Designing a nanobody against cellular retinoic acid-binding protein 1

The target is cellular retinoic acid-binding protein 1 from Parachela, a member of a family of small carriers of hydrophobic ligands. Its site combines a largely hydrophobic helical surface with neighbouring loops and strands.

Target sequence: MADITGTYKLTSSEHFDDYLKAVGVNFILRKLATTVESATVEITKNGEEYTIKTTTAVKSAEIKFKLGEPFTEHTMDGRDVETTFTLEGNLLKQVQHDIKGGFDSFSDREFNGDELITTMRCKDAVAVRKYKKE

Starting nanobody, 118 residues: QVQLVESGGGLVQAGGSLRLSCAASGSISSFDAVGWYRQAPGKERELVAAIIRLEGRTYYADSVKGRFTISRDNAKNTVYLQMNSLKPEDTAVYYCAAANYDDVESYWGQGTQVTVSS

Predicted starting complex, target first:
Amino acid sequence: MADITGTYKLTSSEHFDDYLKAVGVNFILRKLATTVESATVEITKNGEEYTIKTTTAVKSAEIKFKLGEPFTEHTMDGRDVETTFTLEGNLLKQVQHDIKGGFDSFSDREFNGDELITTMRCKDAVAVRKYKKE
Amino acid sequence: QVQLVESGGGLVQAGGSLRLSCAASGSISSFDAVGWYRQAPGKERELVAAIIRLEGRTYYADSVKGRFTISRDNAKNTVYLQMNSLKPEDTAVYYCAAANYDDVESYWGQGTQVTVSS
């Protein structure tokens, strides 16, 4: 399995407003997030446990997980979801099942050397956010 | 519910200054973000400046950086926007705004017109 650990800093973002709207983020925070595009993703591993810490202009969050094991995630956008991560080669896949409202969301993270490409999907929205490893 | 009321808009010559005030009916320090947005004719509403709960950071749109300063007075539940070196391109309705990620609703003021003549 690929070594996905490291610190990654956002370098580009496309259609992120569409994704944030699809998951229910209000206009004020959507425009702040898309105008002040700043995000750092830190991934660490201890044994079988991964930690992803995400820091944006507005919010910081940390999740811990083991591959293939469902857990309850409180998302940065304010949802409570059941989340499963799987790692297929260099592709970290995240599936989120909304406990309350019944819509799903997905994030696929492709790790290519110093580049991380995250594709975020919800309903008809597809956002692509690219990061550079520090 | 928090109500937001703007004041301080008006007509000003290019190069001039205005100070906008936003009085809140309740505590503004509990919001994830408070700030100012603007909408020019024919354009979408855009961020001007914001104060973020996370570490008390301030952010500015590139177009206003160095000219505008956002501040707040928590004792008065008021947010300010000091606008210096105004340009005709700054002409817009300016809105005070506050939000939390956990809330679907946005809190907006009614807007105050700023017109910068050349």
């Amino acid at each position: 399995m690929a070594d996905i650990t490291g610190t990654y800093k956002l370098t580009s973002s496309e259609h992120f407003d569409d994704y944030l709207k699809a998951v229910g983020v209000n206009f004020i925070l959507r425009k702040l997030a898309t105008t002040v595009e700043s995000a750092t993703v830190e991934i660490t591993k201890n044994g079988e446990e991964y930690t992803i810490k995400t820091t944006t202009a507005v919010k910081s969050a940390e999740i811990k997980f083991k591959l293939g094991e469902p857990f309850t995630e409180h998302t940065m956008d304010g949802r409570d979801v059941e989340t499963t991560f799987t790692l297929e080669g260099n592709l970290l896949k995240q599936v989120q099942h909304d406990i309350k409202g019944g819509f799903d969301s997905f994030s696929d993270r492709e790790f290519n050397g110093d580049e991380l490409i995250t594709t975020m999907r919800c309903k008809d929205a597809v956002a692509v956010r690219k990061y550079k490893k520090e | 519910q928090v109500q937001l009321v703007e004041s301080g808009g008006g007509l000003v010559q290019a190069g001039g200054s205005l100070r906008l005030s936003c009085a809140a009916s309740g505590s503004i320090s509990s919001f994830d973000a408070v700030g100012w947005y603007r909408q020019a004719p024919g354009k979408e509403r855009e961020l001007v400046a914001a104060i973020i709960r996370l570490e008390g950071r301030t952010y500015y749109a590139d177009s206003v950086k160095g000219r505008f300063t956002i501040s707040r007075d928590n004792a008065k539940n008021t947010v300010y926007l000091q606008m210096n070196s105004l340009k005709p391109e700054d002409t817009a309705v300016y809105y005070c705004a506050a939000a939390n990620y956990d809330d679907v609703e946005s809190y907006w003021g009614q807007g105050t017109q700023v017109t910068v003549s050349s």

Numbering runs sequentially along each chain, not by an antibody scheme. All structures here are predicted, and every verdict on binding is computed from them rather than measured.

At the start, binder Y37, A97 and W108 surround the target's helical I28, binder I52 spans target L32 and V58, and binder Y101 lies among target V25, L29, V58, K59 and D77. Each round makes one or two swaps in the reference, the best binder so far, and is compared with it.

Round 1 makes the CDR3 swap S106M, which is predicted to impair binding. Serine touches target I28, while the longer methionine also reaches N26 and F27. The added contact does not explain the setback, and the starting design remains the reference.

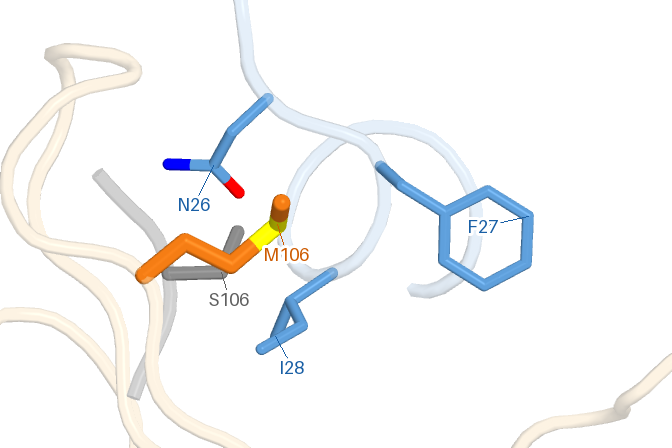
S106M beside target N26, F27 and I28, with the old side chain gray, the new one orange and target residues blue. Here and below, any dashes link polar atoms that lie close in one sampled model; the discussion ignores those that don't recur across predictions.

Round 2 pairs L54F in CDR2 with V104K in CDR3 and is predicted to improve binding. Leucine meets target V58 and K59, and the broader phenylalanine extends to T55 and S60. Lysine rests against target G24, where valine only grazed N26. Either swap could be responsible, and both enter the new reference.

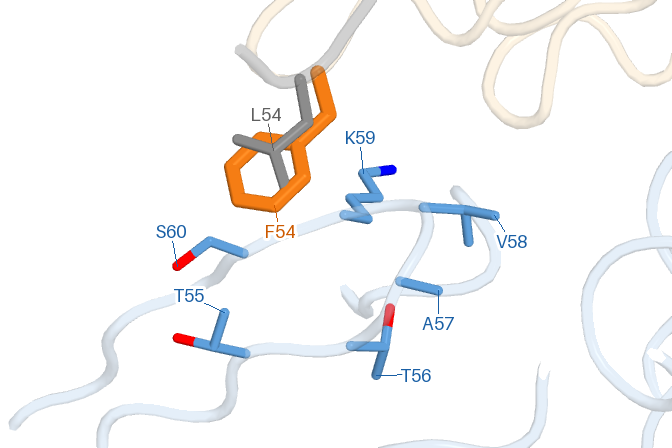
L54F beside the target stretch from T55 to S60.

In round 3, F54K is predicted to be harmful. The ring's contacts with target T55, V58, K59 and S60 disappear, and lysine finds no stable partner. Its positive charge may be unwelcome near target K59.

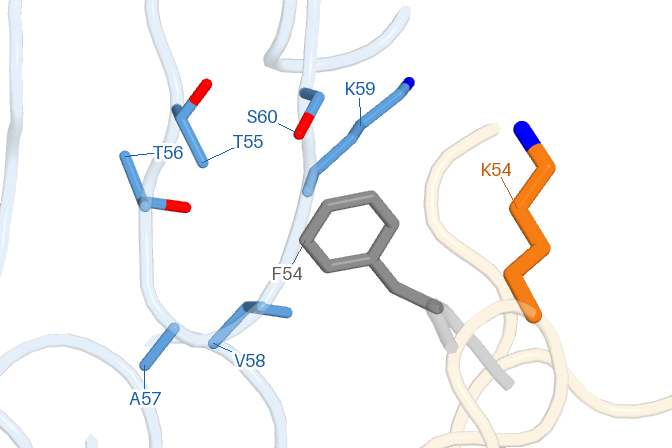
F54K with target residues T55 through S60.

Round 4 brings the opposite charge, F54D, and is also predicted to impair binding. Aspartate loses the ring's packing without forming a salt bridge to target K59. It may be too short to engage this stretch, and F54 stays.

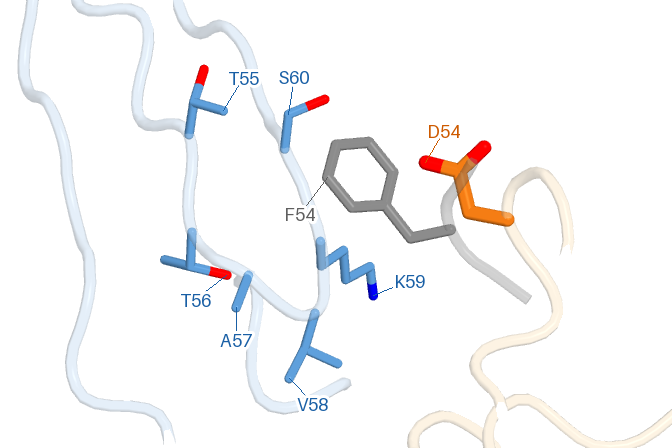
F54D with the target segment that includes V58, K59 and S60.

Round 5 combines N100M and Y101R in CDR3, a pair predicted to be severely harmful. In the reference, binder N100 hydrogen-bonds through its backbone to target N26, and Y101 bridges the target's helix and loops. The variant cannot be placed reliably on the target, so its contacts offer no way to divide the blame.

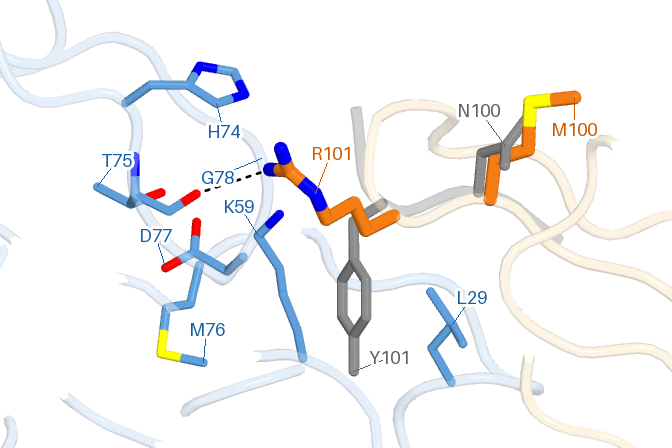
N100M and Y101R, with target L29, K59 and H74 through G78.

The CDR2 swap Y59W, in round 6, is predicted to impair binding. Tyrosine lies against target V36 and A57 and hydrogen-bonds to the A57 backbone. Tryptophan touches T35 and V36 and loses that bond, suggesting that a larger ring cannot replace a well-placed hydroxyl.

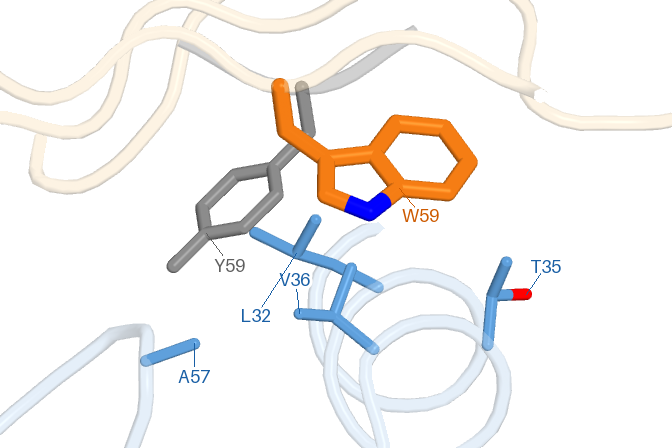
Y59W near target L32, T35, V36 and A57.

Round 7 tries I52F in CDR2 and is predicted to impair binding greatly. Isoleucine touches both L32 on the target's helix and V58 in its loop, whereas phenylalanine keeps only L32. The compact, branched side chain probably fits between them better than a rigid ring.

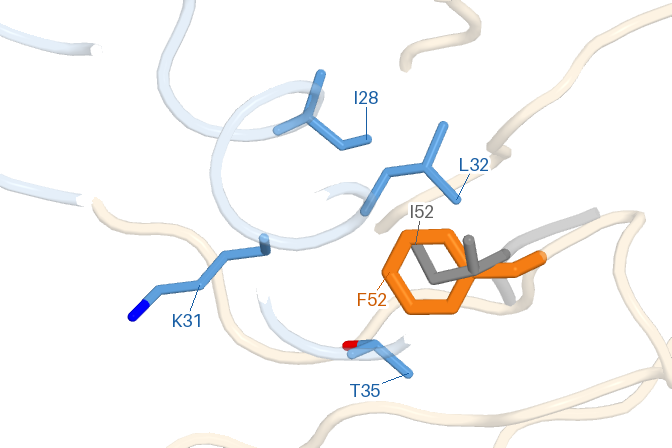
I52F near target I28, K31, L32 and T35, with the old binder laid onto the new pose.

With F54S, round 8 is predicted to be very harmful. The small serine keeps no lasting contact with the target, where phenylalanine covered T55, V58, K59 and S60. As with aspartate, insufficient reach is a plausible cause.

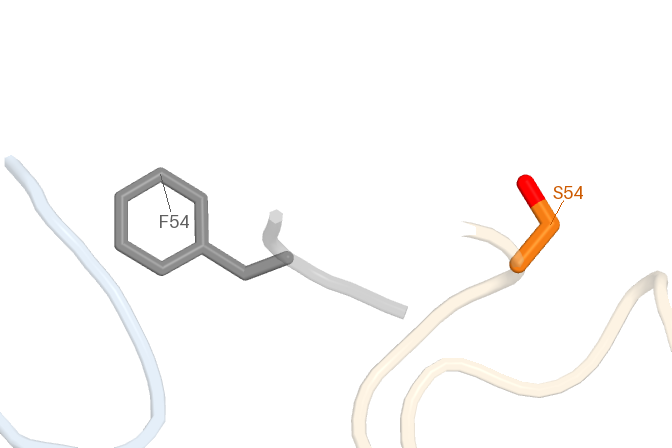
F54S with the old binder laid onto the new pose and no target residue close enough to draw.

Round 9 joins A50T in CDR2 to A97P in CDR3, and the combination is predicted to impair binding. Threonine presses on target L32, which alanine only brushed, and proline retains the contact with target I28. These contacts leave the loss unexplained, although proline might strain the base of CDR3.

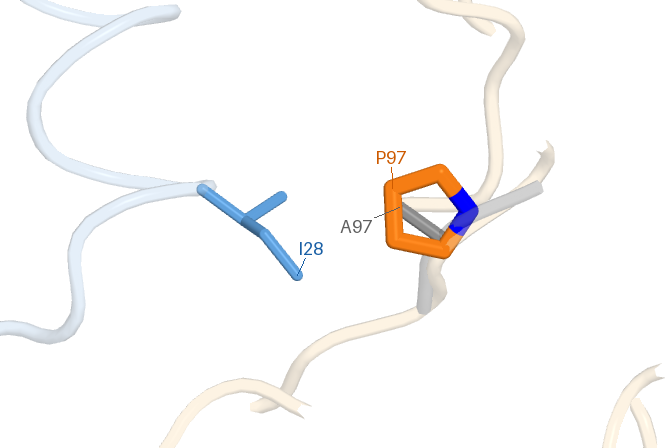
A97P beside target I28.

In round 10, I52F and F54I together are predicted to impair binding sharply. The binder shifts on the target. Its residue 52 gives up target V58 and lies along K31, L32 and T35, while residue 54 touches only target A57 and V58. Framework L47 also loses target L32 and T35. Since I52F fares badly alone, the share owed to F54I is unclear.

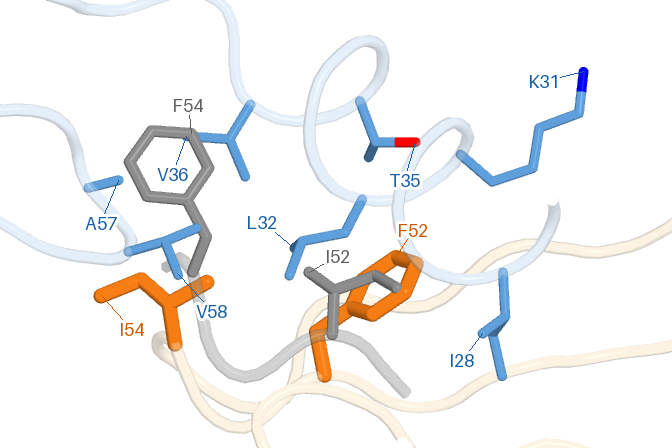
I52F and F54I near target K31, L32, T35, A57 and V58, with the old binder laid onto the new pose.

Round 11 places D102F in CDR3, where it is predicted to be harmful. Aspartate's hydrogen bond to target H74 gives way to ring packing against H74 and G78. This edge of the site may suit a polar partner better than hydrophobic bulk.

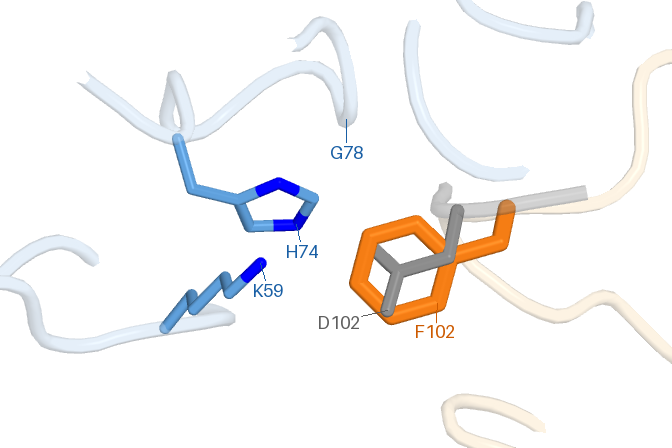
D102F near target K59, H74 and G78.

Y101R comes alone in round 12 and is predicted to impair binding severely. Tyrosine's contacts with target V25, L29, V58 and D77 vanish, leaving arginine against the likewise positive K59. Lost packing and repulsion probably both contribute, and this swap could suffice to explain round 5.

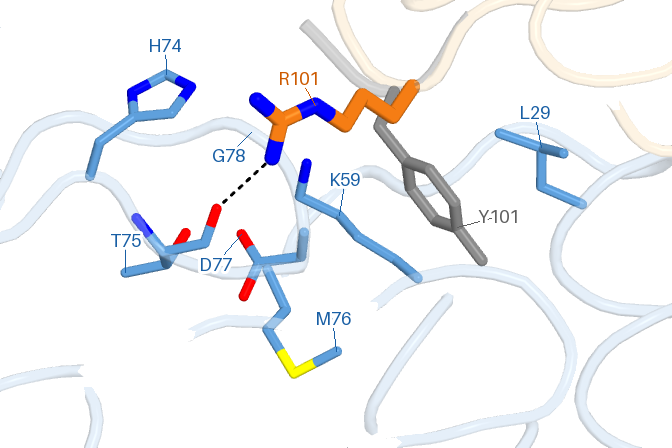
Y101R with target L29, K59, M76 and D77.

Round 13 combines Y101F with K104A and is predicted to be harmless, leaving binding about unchanged. Phenylalanine keeps target L29, V58 and K59 but loses V25 and D77, while alanine only skims the target G24 that lysine touched. The ring appears to preserve much of tyrosine's role, though the swaps could offset each other. The round 2 design remains the reference.

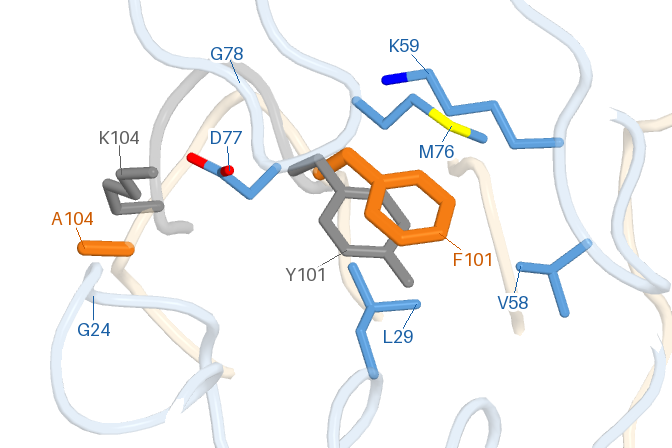
Y101F and K104A with target G24, L29, V58, K59 and D77.

Round 14, F54L with S106A, is predicted to be strongly harmful. Leucine keeps target V58 and K59 but lets go of T55 and S60. Alanine retains serine's contact with target N26 and adds I28. The result fits a benefit from reaching those strand residues, but neither swap is isolated.

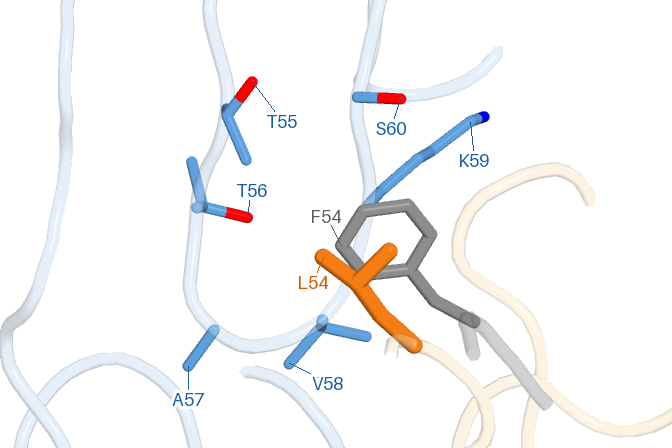
F54L alongside target T55 through S60.

In round 15, the CDR3 swap A99G is predicted to improve binding. Alanine sits against target I28 and L29, which glycine scarcely reaches. Elsewhere, however, binder A33 gains target L29, binder Y37 gains F27, and binder Y101 gains M76. Removing a methyl group, or freeing the backbone, may let these neighbours settle closer. The reference now includes G99.

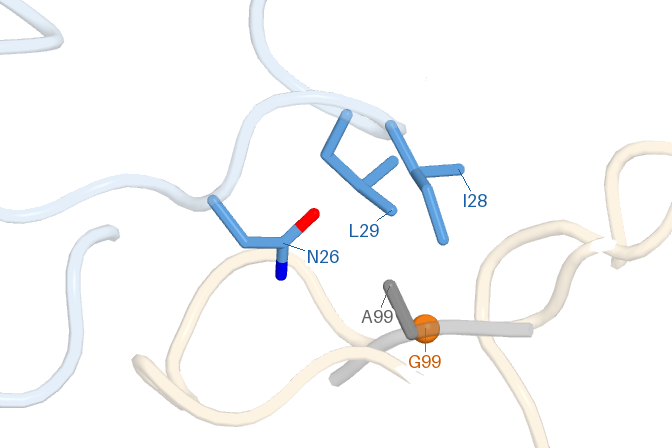
A99G beside target N26, I28 and L29.

Round 16 makes Y101F by itself, and it is predicted to impair binding. The ring holds target L29, V58 and K59 but loses V25, M76 and D77, so the hydroxyl seems to extend its reach into the target's loops. Unlike the round 13 variant, this binder carries G99 and K104, which may explain the different outcome.

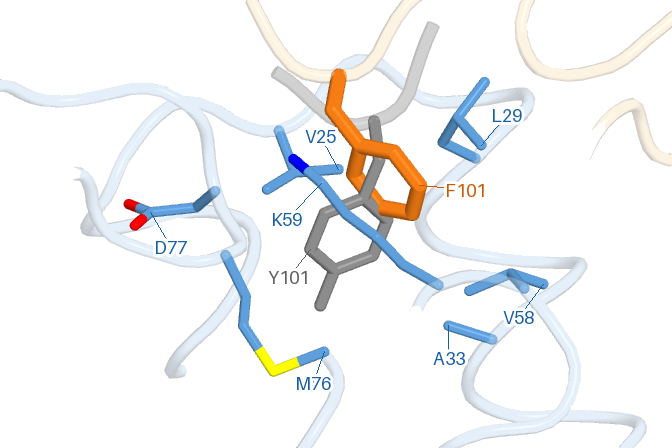
Y101F among target V25, L29, V58, K59, M76 and D77.

F54Q, in round 17, is predicted to be helpful. Glutamine loses phenylalanine's contact with target T55 but still lies against V58 and K59, and it hydrogen-bonds to the backbones of T56 and S60 and to the S60 side chain. Binder D32 gains a salt bridge to target K59, although binder R53 brings a like charge near it. Glutamine appears to have the length and bonding groups to engage a stretch that lysine, aspartate and serine fail to hold. This design becomes the reference.

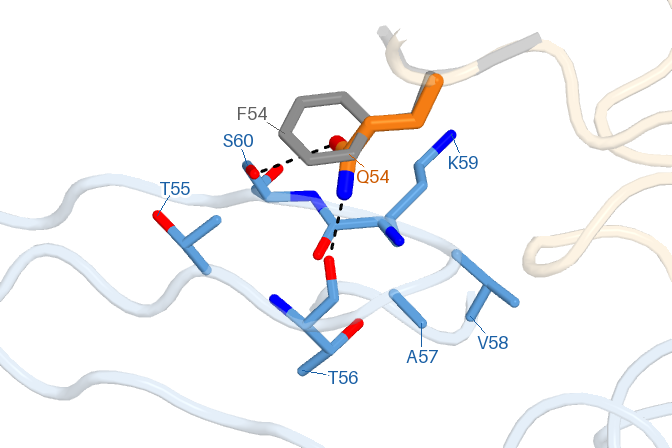
F54Q beside target T55 through S60.

Round 18 pairs D103N and S106Q in CDR3 and is predicted to impair binding greatly. Asparagine loses the backbone hydrogen bond that aspartate made to target N26, while glutamine touches N26 and I28 as serine did. New contacts form elsewhere, but binder D32 loses its salt bridge to target K59 and binder A33 loses L29. The disturbance seems to spread beyond CDR3, and either swap could cause it.

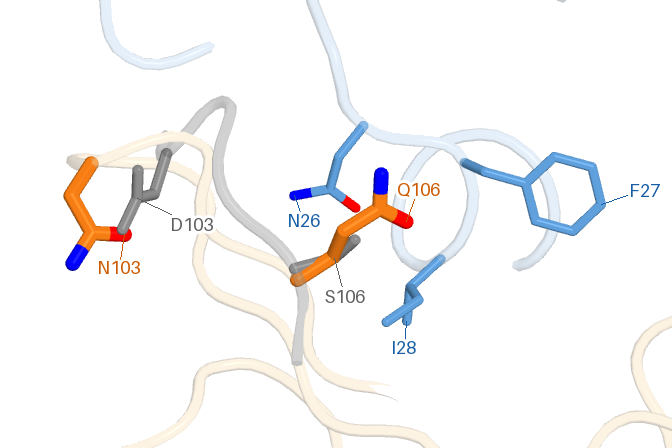
D103N and S106Q near target N26, F27 and I28.

The best design is that of round 17. It differs from the start by L54Q, A99G and V104K, and is predicted to bind far better, with a confidently modelled interface.

Final sequence: QVQLVESGGGLVQAGGSLRLSCAASGSISSFDAVGWYRQAPGKERELVAAIIRQEGRTYYADSVKGRFTISRDNAKNTVYLQMNSLKPEDTAVYYCAAGNYDDKESYWGQGTQVTVSS

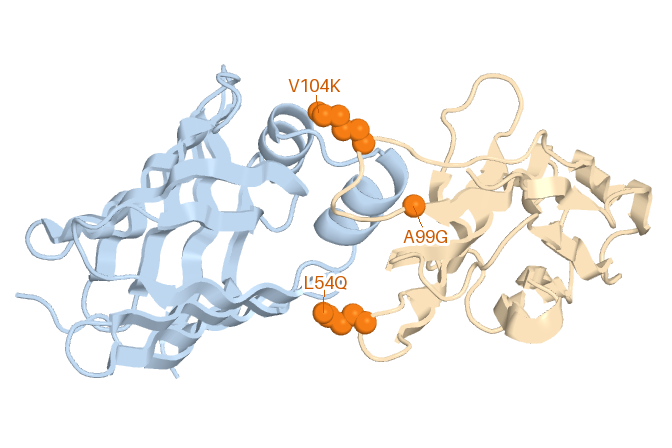
The whole final complex, with the target pale blue, the binder pale orange and the side chains that differ from the start as orange spheres.

For this target, the predictions favor a binder that covers the hydrophobic helix while holding the adjoining loops. Framework Y37 and W108 cover target F27 and I28, although no round tests them. The binder does best with a compact isoleucine at 52 between target L32 and V58, tyrosine rather than tryptophan at 59, and an aromatic ring at 101, preferably tyrosine. Position 54 appears to need a hold on the target stretch ending at S60, through phenylalanine's packing or, better, glutamine's hydrogen bonds. In CDR3, the predictions favor glycine at 99 and keeping D102, D103 and S106, while the separate value of K104 is unsettled.

The predictions disfavor arginine at binder position 101 beside target K59, charged or very short side chains at 54, phenylalanine at 52 or 102, and longer side chains at 106. Added bulk often makes new contacts here without improving predicted binding, so fit and well-placed hydrogen bonds are the better guides.